Client: The target is a methyltransferase type 11 domain-containing protein from Streptomycetaceae.

Target sequence: MLEIGCGTGRALAHLAQRGVKATGVDLSPVMVARTTERWGATGAQFHCAEVLDYLGSTAEAYDAVYSIFGAAWFTDPSKLFPLVRKRLNPGGVFVFSQPPAIPGAYGPQGMYKGGFAGKAMFTYRYSYRPPVWERLLTRAGFATAEARILDAPTPGHIGTLLARAQA

Starting minibinder: MPDFKDGKVLFEVNLEHDDDNAYRIILALKDGKLTARVEFFEYETQEVLESYEVEFEKLDKDLRERVTEAVEYQIRIFYKYN

Folding the sequences together gives this model.
């Protein structure tokens, strides 16, 4: 099982504690060092790498790939989805959750992000309607794809885009 | 990252026009003024059909409102998940 953009590693740690072989990839060396220290005793493994580079170079194949407010939000799906598909075993699943699009604002959305103590960076978020996410997944070679928006429990709050695709 | 000659890029916003075409709007600070480069492009080919530069306050009102809403959403998401 692979999480792309694993952040704090909390989701992977829960899976590892239940005996699942869990691997995470994150771009941040500080986050990977912190999560390895905090969660390494669970057996979860963390790699510091750019997600496209990892998926393009790894020899590993997975039964599941997850992005939980992670790399699927930050990475061009035309580049990411074919590589995720390539690293899934037959019948494997890709699941991601992230903020939904605001109506009318679709595609890459970029902003110049000032860091806390680090270097400011220009970053992208990828925003599409659920049927477009489904088409991006099927074009990348997934046999099935479903995407939908889950409303927040609190009215007026931002909901969540949830997508699932099967190799 | 988009480039903007003689300006400091702040945002890129992509807005649907129809099923085939979209606007890409690069907002930058140029000579102390918020300035937009507007690109009208075709999804399938990524071909830019029209491109122009205008001070943001002089941009078409409807497009200005859509850009403002998208930027505000981007900022809100940043604070929520950062």
């Amino acid at each position: 099982m692979l999480e792309i953009g694993c952040g704090t590693g909390r989701a992977l740690a829960h899976l590892a504690q239940r005996g699942v072989k869990a691997t995470g990839v994150d771009l941040s060396p500080v986050m990977v060092a912190r999560t390895t220290e905090r969660w390494g005793a669970t057996g979860a493994q963390f790699h510091c790498a750019e997600v496209l580079d990892y998926l393009g170079s790894t020899a590993e194949a997975y039964d599941a790939v997850y992005s939980i407010f992670g790399a699927a939000w930050f990475t061009d799906p035309s580049k990411l989805f074919p590589l995720v598909r390539k690293r899934l075993n037959p019948g494997g699943v890709f699941v991601f959750s992230q903020p939904p699009a605001i109506p009318g604002a679709y595609g890459p959305q970029g902003m110049y992000k000032g860091g806390f103590a680090g270097k400011a960076m220009f970053t992208y978020r990828y925003s599409y309607r659920p049927p477009v996410w489904e088409r991006l997944l099927t074009r990348a070679g997934f046999a099935t794809a479903e995407a939908r928006i889950l409303d927040a429990p609190t009215p007026g709050h931002i909901g969540t885009l949830l997508a699932r695709a099967q190799a | 990252m988009p480039d903007f000659k003689d300006g400091k890029v702040l945002f890129e916003v992509n807005l649907e026009h129809d099923d085939d075409n979209a606007y890409r709007i690069i907002l930058a600070l140029k000579d102390g003024k918020l300035t937009a480069r507007v690109e009208f492009f075709e999804y399938e080919t990524q071909e830019v059909l029209e491109s122009y530069e205008v001070e943001f306050e002089k941009l078409d009102k409807d497009l200005r409102e859509r850009v403002t809403e998208a930027v505000e959403y981007q900022i809100r998401i940043f604070y929520k998940y950062n």

Consultant: All structures and binding outcomes here are computed predictions, not measurements.

Client: What does Val13→Phe + Glu16→His do to the binder?

Consultant: Predicted binding is weaker, so the starting sequence remains the working design. Phe13 rests against the target's Gln109, which valine only grazes. His16 keeps the backbone hydrogen bond to target Gly104 but loses the salt bridge to Arg129. Binder Phe78 and Tyr81 also lose some packing, so the cause cannot be pinned on one edit or contact.

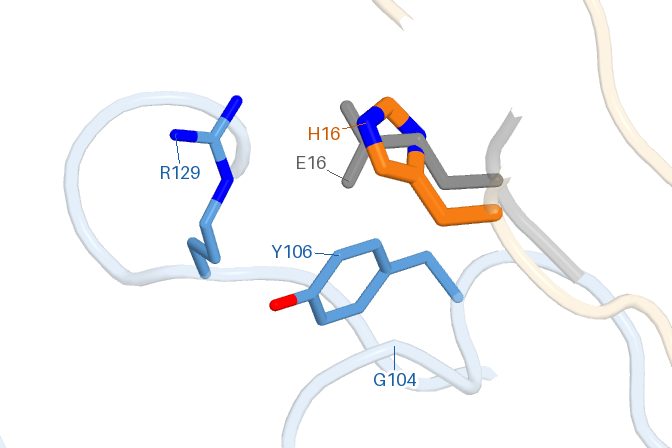
Glu16→His near target Gly104, Tyr106 and Arg129, with the old side chain gray, the new one orange and target residues blue. Throughout, dashed lines are the polar contacts of just the one model drawn; only those that persist from model to model count as bonds in the text.

Client: What about Leu15→Phe + Arg76→Trp?

Consultant: Predicted affinity decreases, and both edits are dropped. On the binder's strand, position 15 shifts its packing from target Ala105 to Gly104. On the helix, Trp76 meets target Ile158 as arginine does. Binder Arg66 loses its hydrogen bond to target Gly104, and other contacts slip, suggesting that the added bulk disturbs the fit.

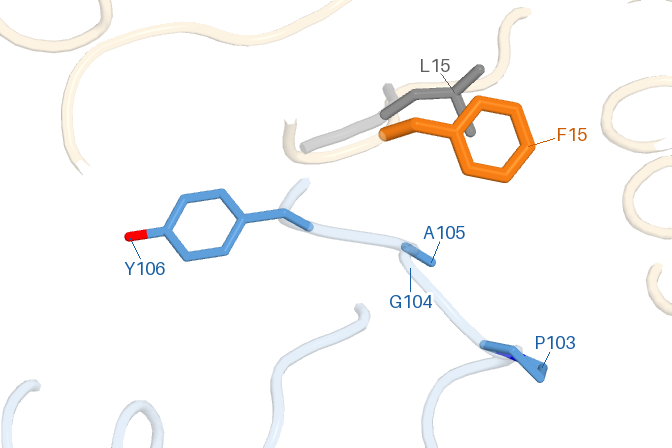
Leu15→Phe beside target Gly104, Ala105 and Tyr106.

Client: And Leu10→Asn + Glu12→Asn?

Consultant: Predicted binding is much weaker, so neither stays. The strand keeps its backbone bonds to target Tyr112 and Gly110, and Asn12 still bonds to Tyr124. However, binder Pro2 and Val9 lose contact with target Phe122. Asparagine generally suits strands poorly, which may loosen this region.

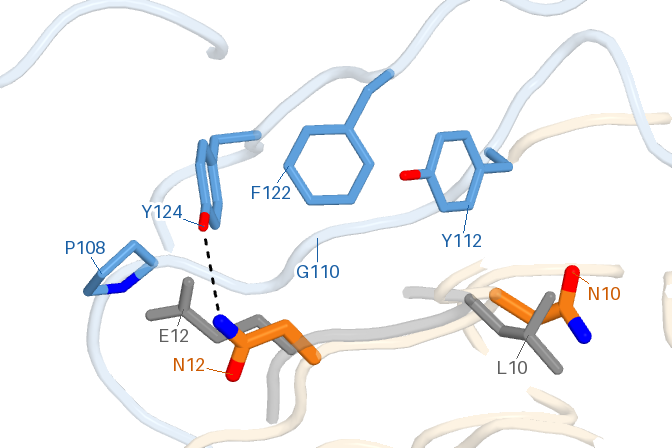
Leu10→Asn + Glu12→Asn with target Gly110, Tyr112, Phe122 and Tyr124.

Client: How does Tyr73→Ile fare?

Consultant: It is computed to be unfavorable, and tyrosine stays. From the helix, Tyr73 hydrogen-bonds to the target's Pro100 backbone and lies against Ile102 and Ile158. Of these, isoleucine reaches only Ile102. The site appears to reward a long ring with a polar tip.

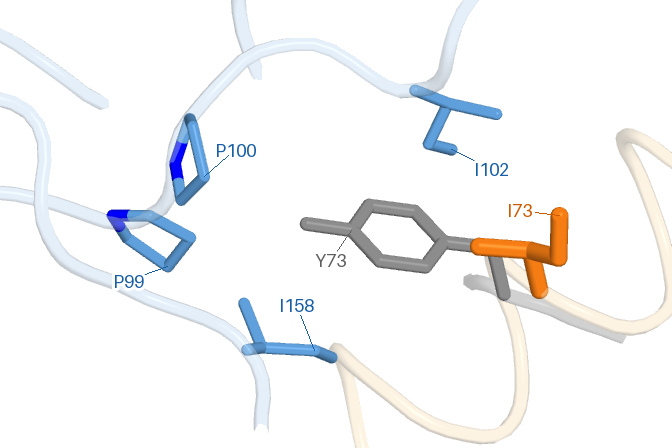
Tyr73→Ile among target Pro100, Ile102 and Ile158.

Client: And Tyr81→Leu?

Consultant: Predicted binding is essentially unchanged, and the working design keeps tyrosine. Leucine at this helix position still touches target Phe69 and Trp73, though not Pro99. A smaller hydrophobic side chain seems sufficient here.

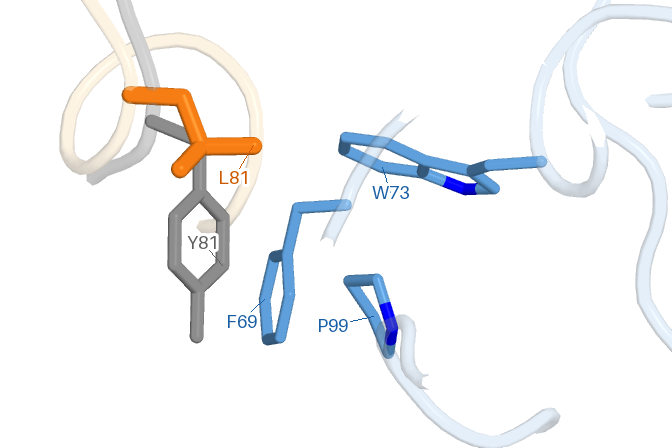
Tyr81→Leu facing target Phe69, Trp73 and Pro99.

Client: What comes of Gln74→Trp + Arg76→Trp?

Consultant: The modelled interaction gets weaker, so the pair is set aside. Trp74 adds target Met111 to its Gln109 contact, and Trp76 retains Ile158, but binder Tyr81 loses target Trp73. Two large rings may shift how the helix sits.

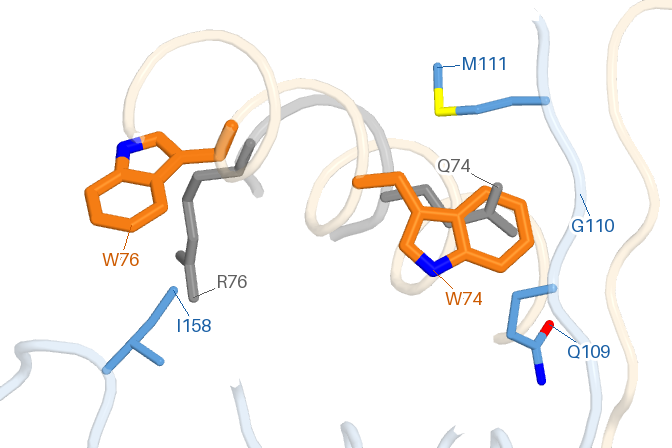
Gln74→Trp + Arg76→Trp with target Gln109, Met111 and Ile158.

Client: What about Asn14→His + Phe78→Thr?

Consultant: Predicted binding is improved, and both enter the working design. On the strand, His14 keeps contact with target Pro108 and Gln109 but gives up hydrogen bonds to the Tyr106 and Pro108 backbones. On the helix, Thr78 keeps target Met111 and trades Lys113 for packing and a hydrogen bond with Arg125. A small hydroxyl-bearing residue plausibly suits that arginine, though the trial isolates neither edit.

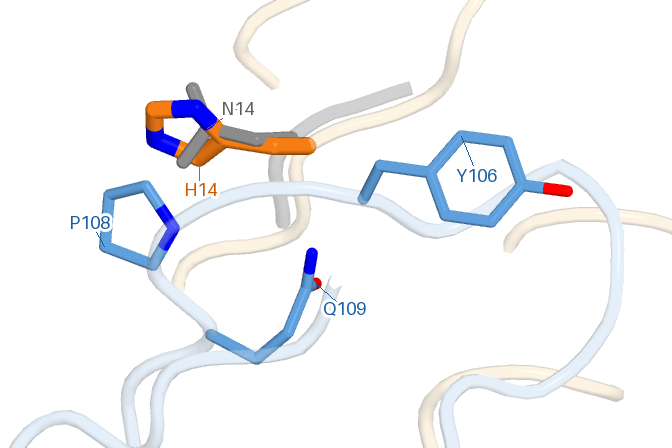
Asn14→His beside target Tyr106, Pro108 and Gln109.

Client: And Asn82→Gln?

Consultant: Predicted affinity holds about level, so Asn82 stays. This terminal binder residue loses its hydrogen bond to target Arg125 and only brushes Lys113, suggesting that the bond contributes little.

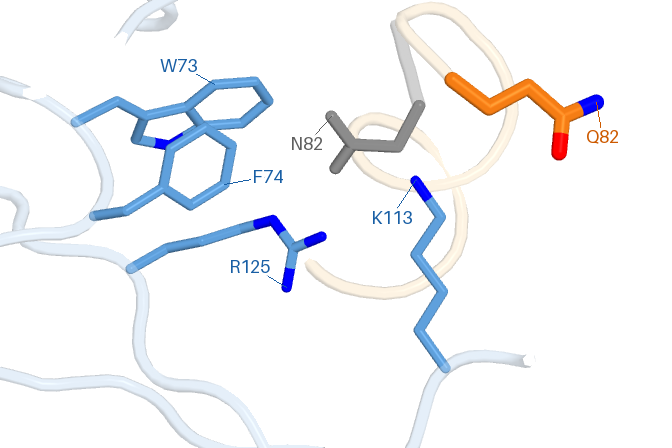
Asn82→Gln near target Lys113 and Arg125.

Client: What happens with Leu10→Thr + Glu12→Met?

Consultant: Predicted binding is reduced, and neither is kept. Thr10 gains a backbone bond to target Tyr112, while Met12 still lies against target Tyr124 but no longer hydrogen-bonds to it. Binder Met1, Pro2 and Val9 all come away from target Phe122, echoing the double asparagine trial.

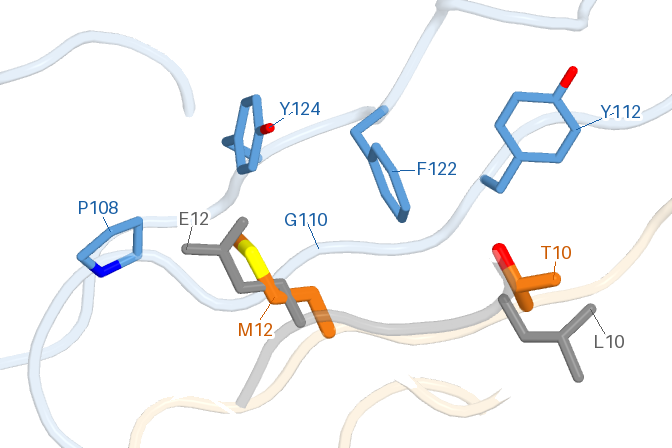
Leu10→Thr + Glu12→Met with target Tyr112, Phe122 and Tyr124.

Client: How about Leu15→Met + Gln74→Arg?

Consultant: The modelled interaction is about as strong as before, and the working design stands. Met15 adds contact with target Gly104, and Arg74 hydrogen-bonds to target Gln109 and Thr123. But Arg74 also brings positive charge near target Arg125, and binder Thr78 and Arg66 lose their hydrogen bonds. The gains and costs may cancel.

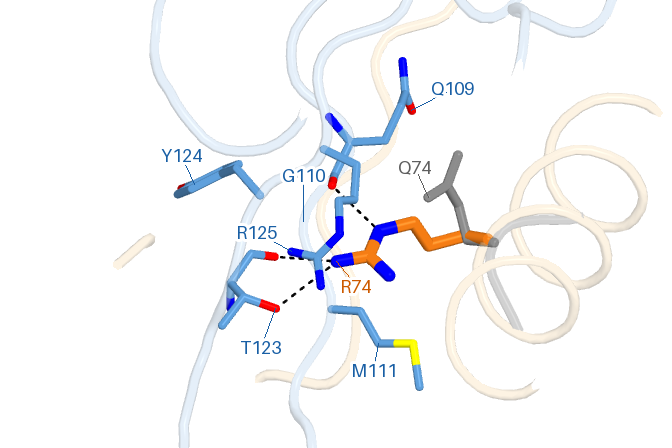
Gln74→Arg among target Gln109, Met111, Thr123 and Arg125.

Client: And Leu10→Phe + Tyr73→Val?

Consultant: Predicted affinity decreases sharply, so both are discarded. Phe10 makes a backbone bond to target Tyr112, but Val73 loses target Pro100 and Ile158, and binder Arg76 loses target Gly156 and Ile158. The resemblance to Tyr73→Ile points toward position 73, although Phe10 may contribute.

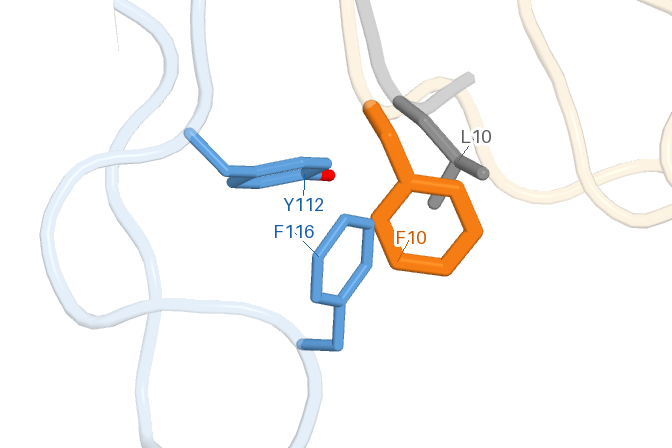
Leu10→Phe near target Tyr112 and Phe116.

Client: What does Glu69→Asp + Lys80→Glu do?

Consultant: Predicted binding is about the same, and neither is adopted. The shorter Asp69 largely withdraws from target Ile102, while position 80 hardly reaches target Ile158 with either charge. Both helix positions look peripheral.

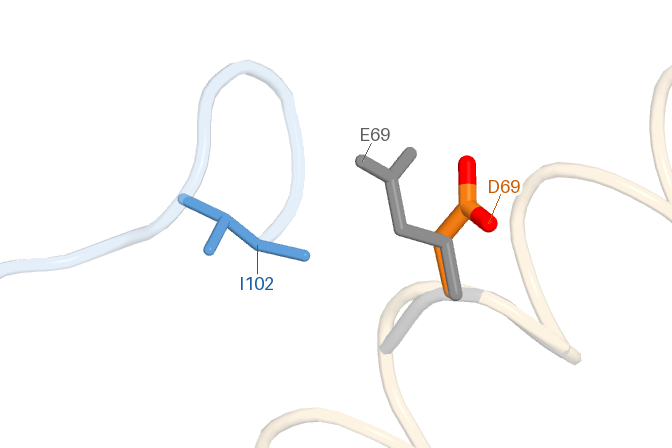
Glu69→Asp beside target Ile102.

Client: And Ile77→Leu?

Consultant: Predicted affinity increases, and Leu77 joins the working design. It keeps the target's Trp73, Pro99 and Ile158 and also reaches Arg125. Binder Gln74 gains hydrogen bonds to that arginine, while Ile75 and Thr78 lose some packing. Leucine branches farther from the backbone and generally favors helices more, which may help it fit this mostly hydrophobic patch.

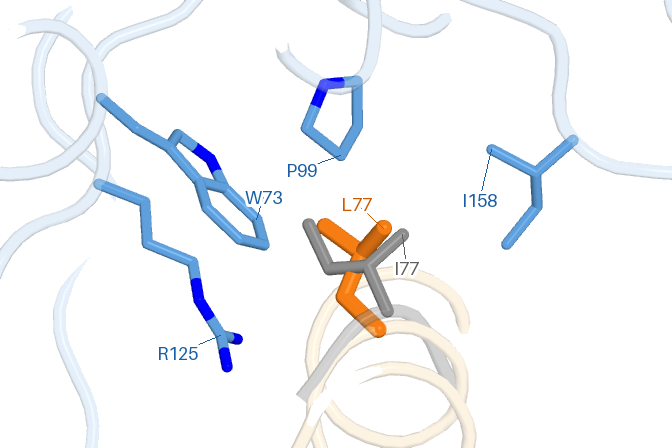
Ile77→Leu among target Trp73, Pro99, Arg125 and Ile158.

Client: What about Ala70→Gly + Leu77→Arg?

Consultant: The pair is computed to be strongly unfavorable and is dropped. Arg77 still meets target Trp73 and Pro99 but loses Ile158 and Arg125, and binder Gln74 and Arg76 lose their hydrogen bonds. Position 70 makes little contact either way. A charge in that hydrophobic patch is probably costly, and glycine may also destabilize the helix.

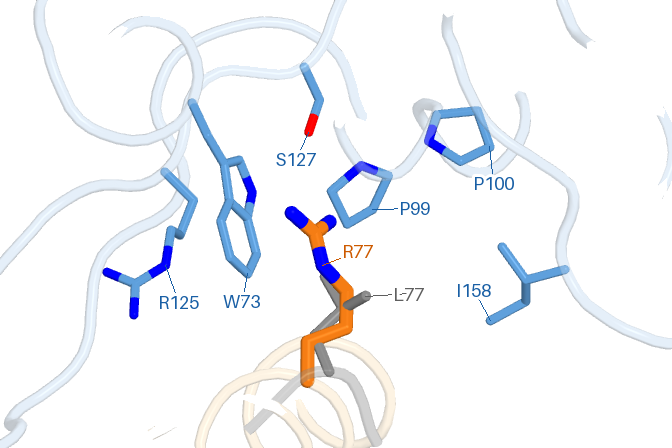
Leu77→Arg with target Trp73, Pro99, Arg125 and Ile158.

Client: How does Glu12→Leu + Glu69→Gln fare?

Consultant: Predicted affinity hardly moves, so the working design stays. Leu12 loses target Tyr124 but keeps the Gly110 backbone bond and Phe122 packing, while Gln69 only skims target Ile102. The Tyr124 hydrogen bond thus looks dispensable, making lost Phe122 contact a likelier explanation for the earlier results at position 12.

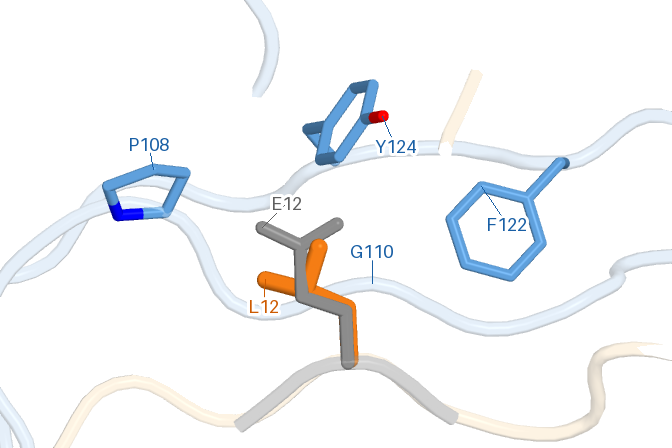
Glu12→Leu near target Gly110, Phe122 and Tyr124.

Client: And Met1→Gly + Gln74→Leu?

Consultant: Predicted binding is effectively unchanged, and neither is carried forward. Gly1 gives up packing against target Tyr112 and Phe122. Leu74 replaces hydrogen bonds to target Arg125 with packing against Gly110, Met111 and Arg125, which may compensate.

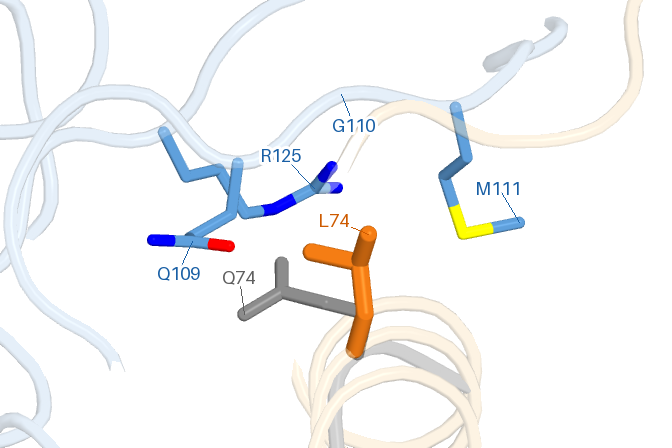
Gln74→Leu among target Gln109, Gly110, Met111 and Arg125.

Client: What comes of Met1→Pro + Glu16→Asp?

Consultant: Predicted binding is stronger, and the working design takes both. Pro1 keeps target Phe122 but loses Tyr112. Asp16 retains the target Gly104 backbone bond and Tyr106 contact and adds packing against Gly104, without the Arg129 salt bridge. That bridge appears unnecessary, but the contacts do not clearly explain the gain.

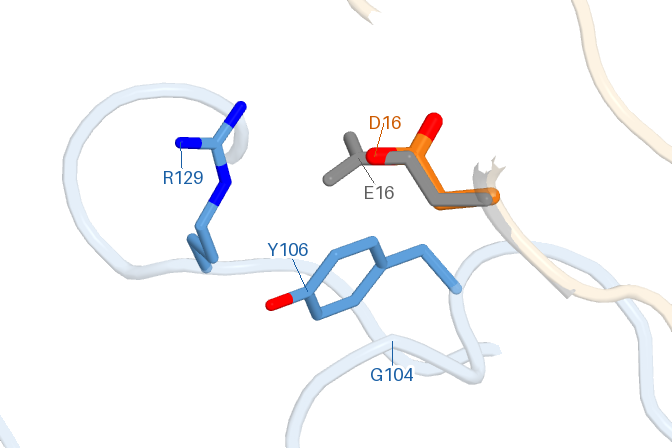
Glu16→Asp near target Gly104, Tyr106 and Arg129.

Client: And Val9→Ala + Glu12→Met?

Consultant: The modelled interaction gets weaker, so neither stays. Both strand positions lose their packing against target Phe122. Met12 also loses the hydrogen bond to target Tyr124, and binder Asn82 its bond to target Lys113. Uncovering Phe122 is again a plausible cause.

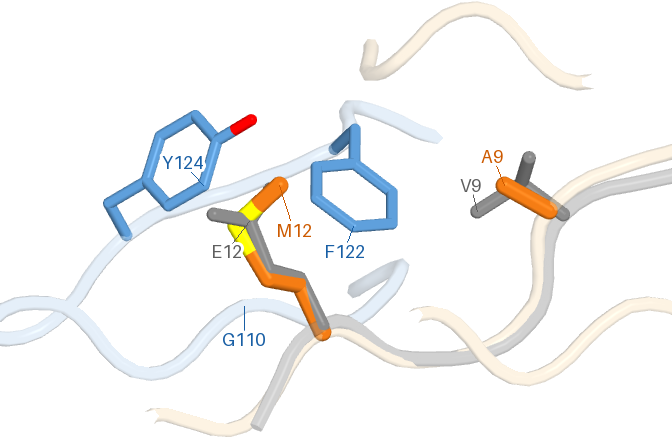
Val9→Ala + Glu12→Met with target Gly110, Phe122 and Tyr124.

Client: Which design is best overall?

Consultant: The one carrying Met1→Pro + Asn14→His + Glu16→Asp + Ile77→Leu + Phe78→Thr. Its predicted binding is much stronger than the starting design's, and its interface is modelled with confidence.

Final sequence: PPDFKDGKVLFEVHLDHDDDNAYRIILALKDGKLTARVEFFEYETQEVLESYEVEFEKLDKDLRERVTEAVEYQIRLTYKYN

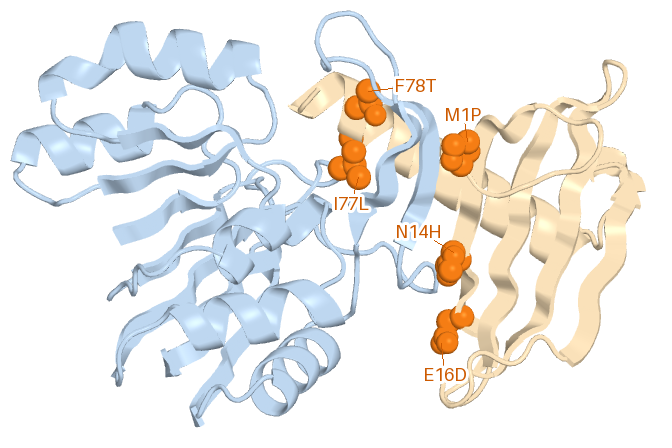
The whole final complex, with the target pale blue, the binder pale orange and side chains that differ from the start as orange spheres.

Client: What does this target want from a binder?

Consultant: The predictions favor a strand and a helix working together. The strand makes backbone bonds from binder positions 12, 14 and 16 to target Gly110, Gln109 and Gly104. Nonpolar Pro1, Pro2 and Val9, helped by Glu12, cover target Phe122.

On the helix, single edits give the clearest support to Tyr73, whose ring and hydroxyl reach target Ile102, Ile158 and Pro100, and to Leu77 in the neighboring hydrophobic patch. Binder position 81 accepts tyrosine or leucine, while polar Gln74 and Thr78 engage target Arg125. His14 with Thr78, and Pro1 with Asp16, are supported only as pairs. Binder positions 69, 80 and 82 seem tolerant.

The predictions disfavor short branched residues at 73 and edits that pull position 9 off target Phe122. On the less certain evidence of paired edits, they also argue against arginine at 77, glycine in the helix, asparagines at 10 and 12, and bulky rings at 13, 15, 74 or 76.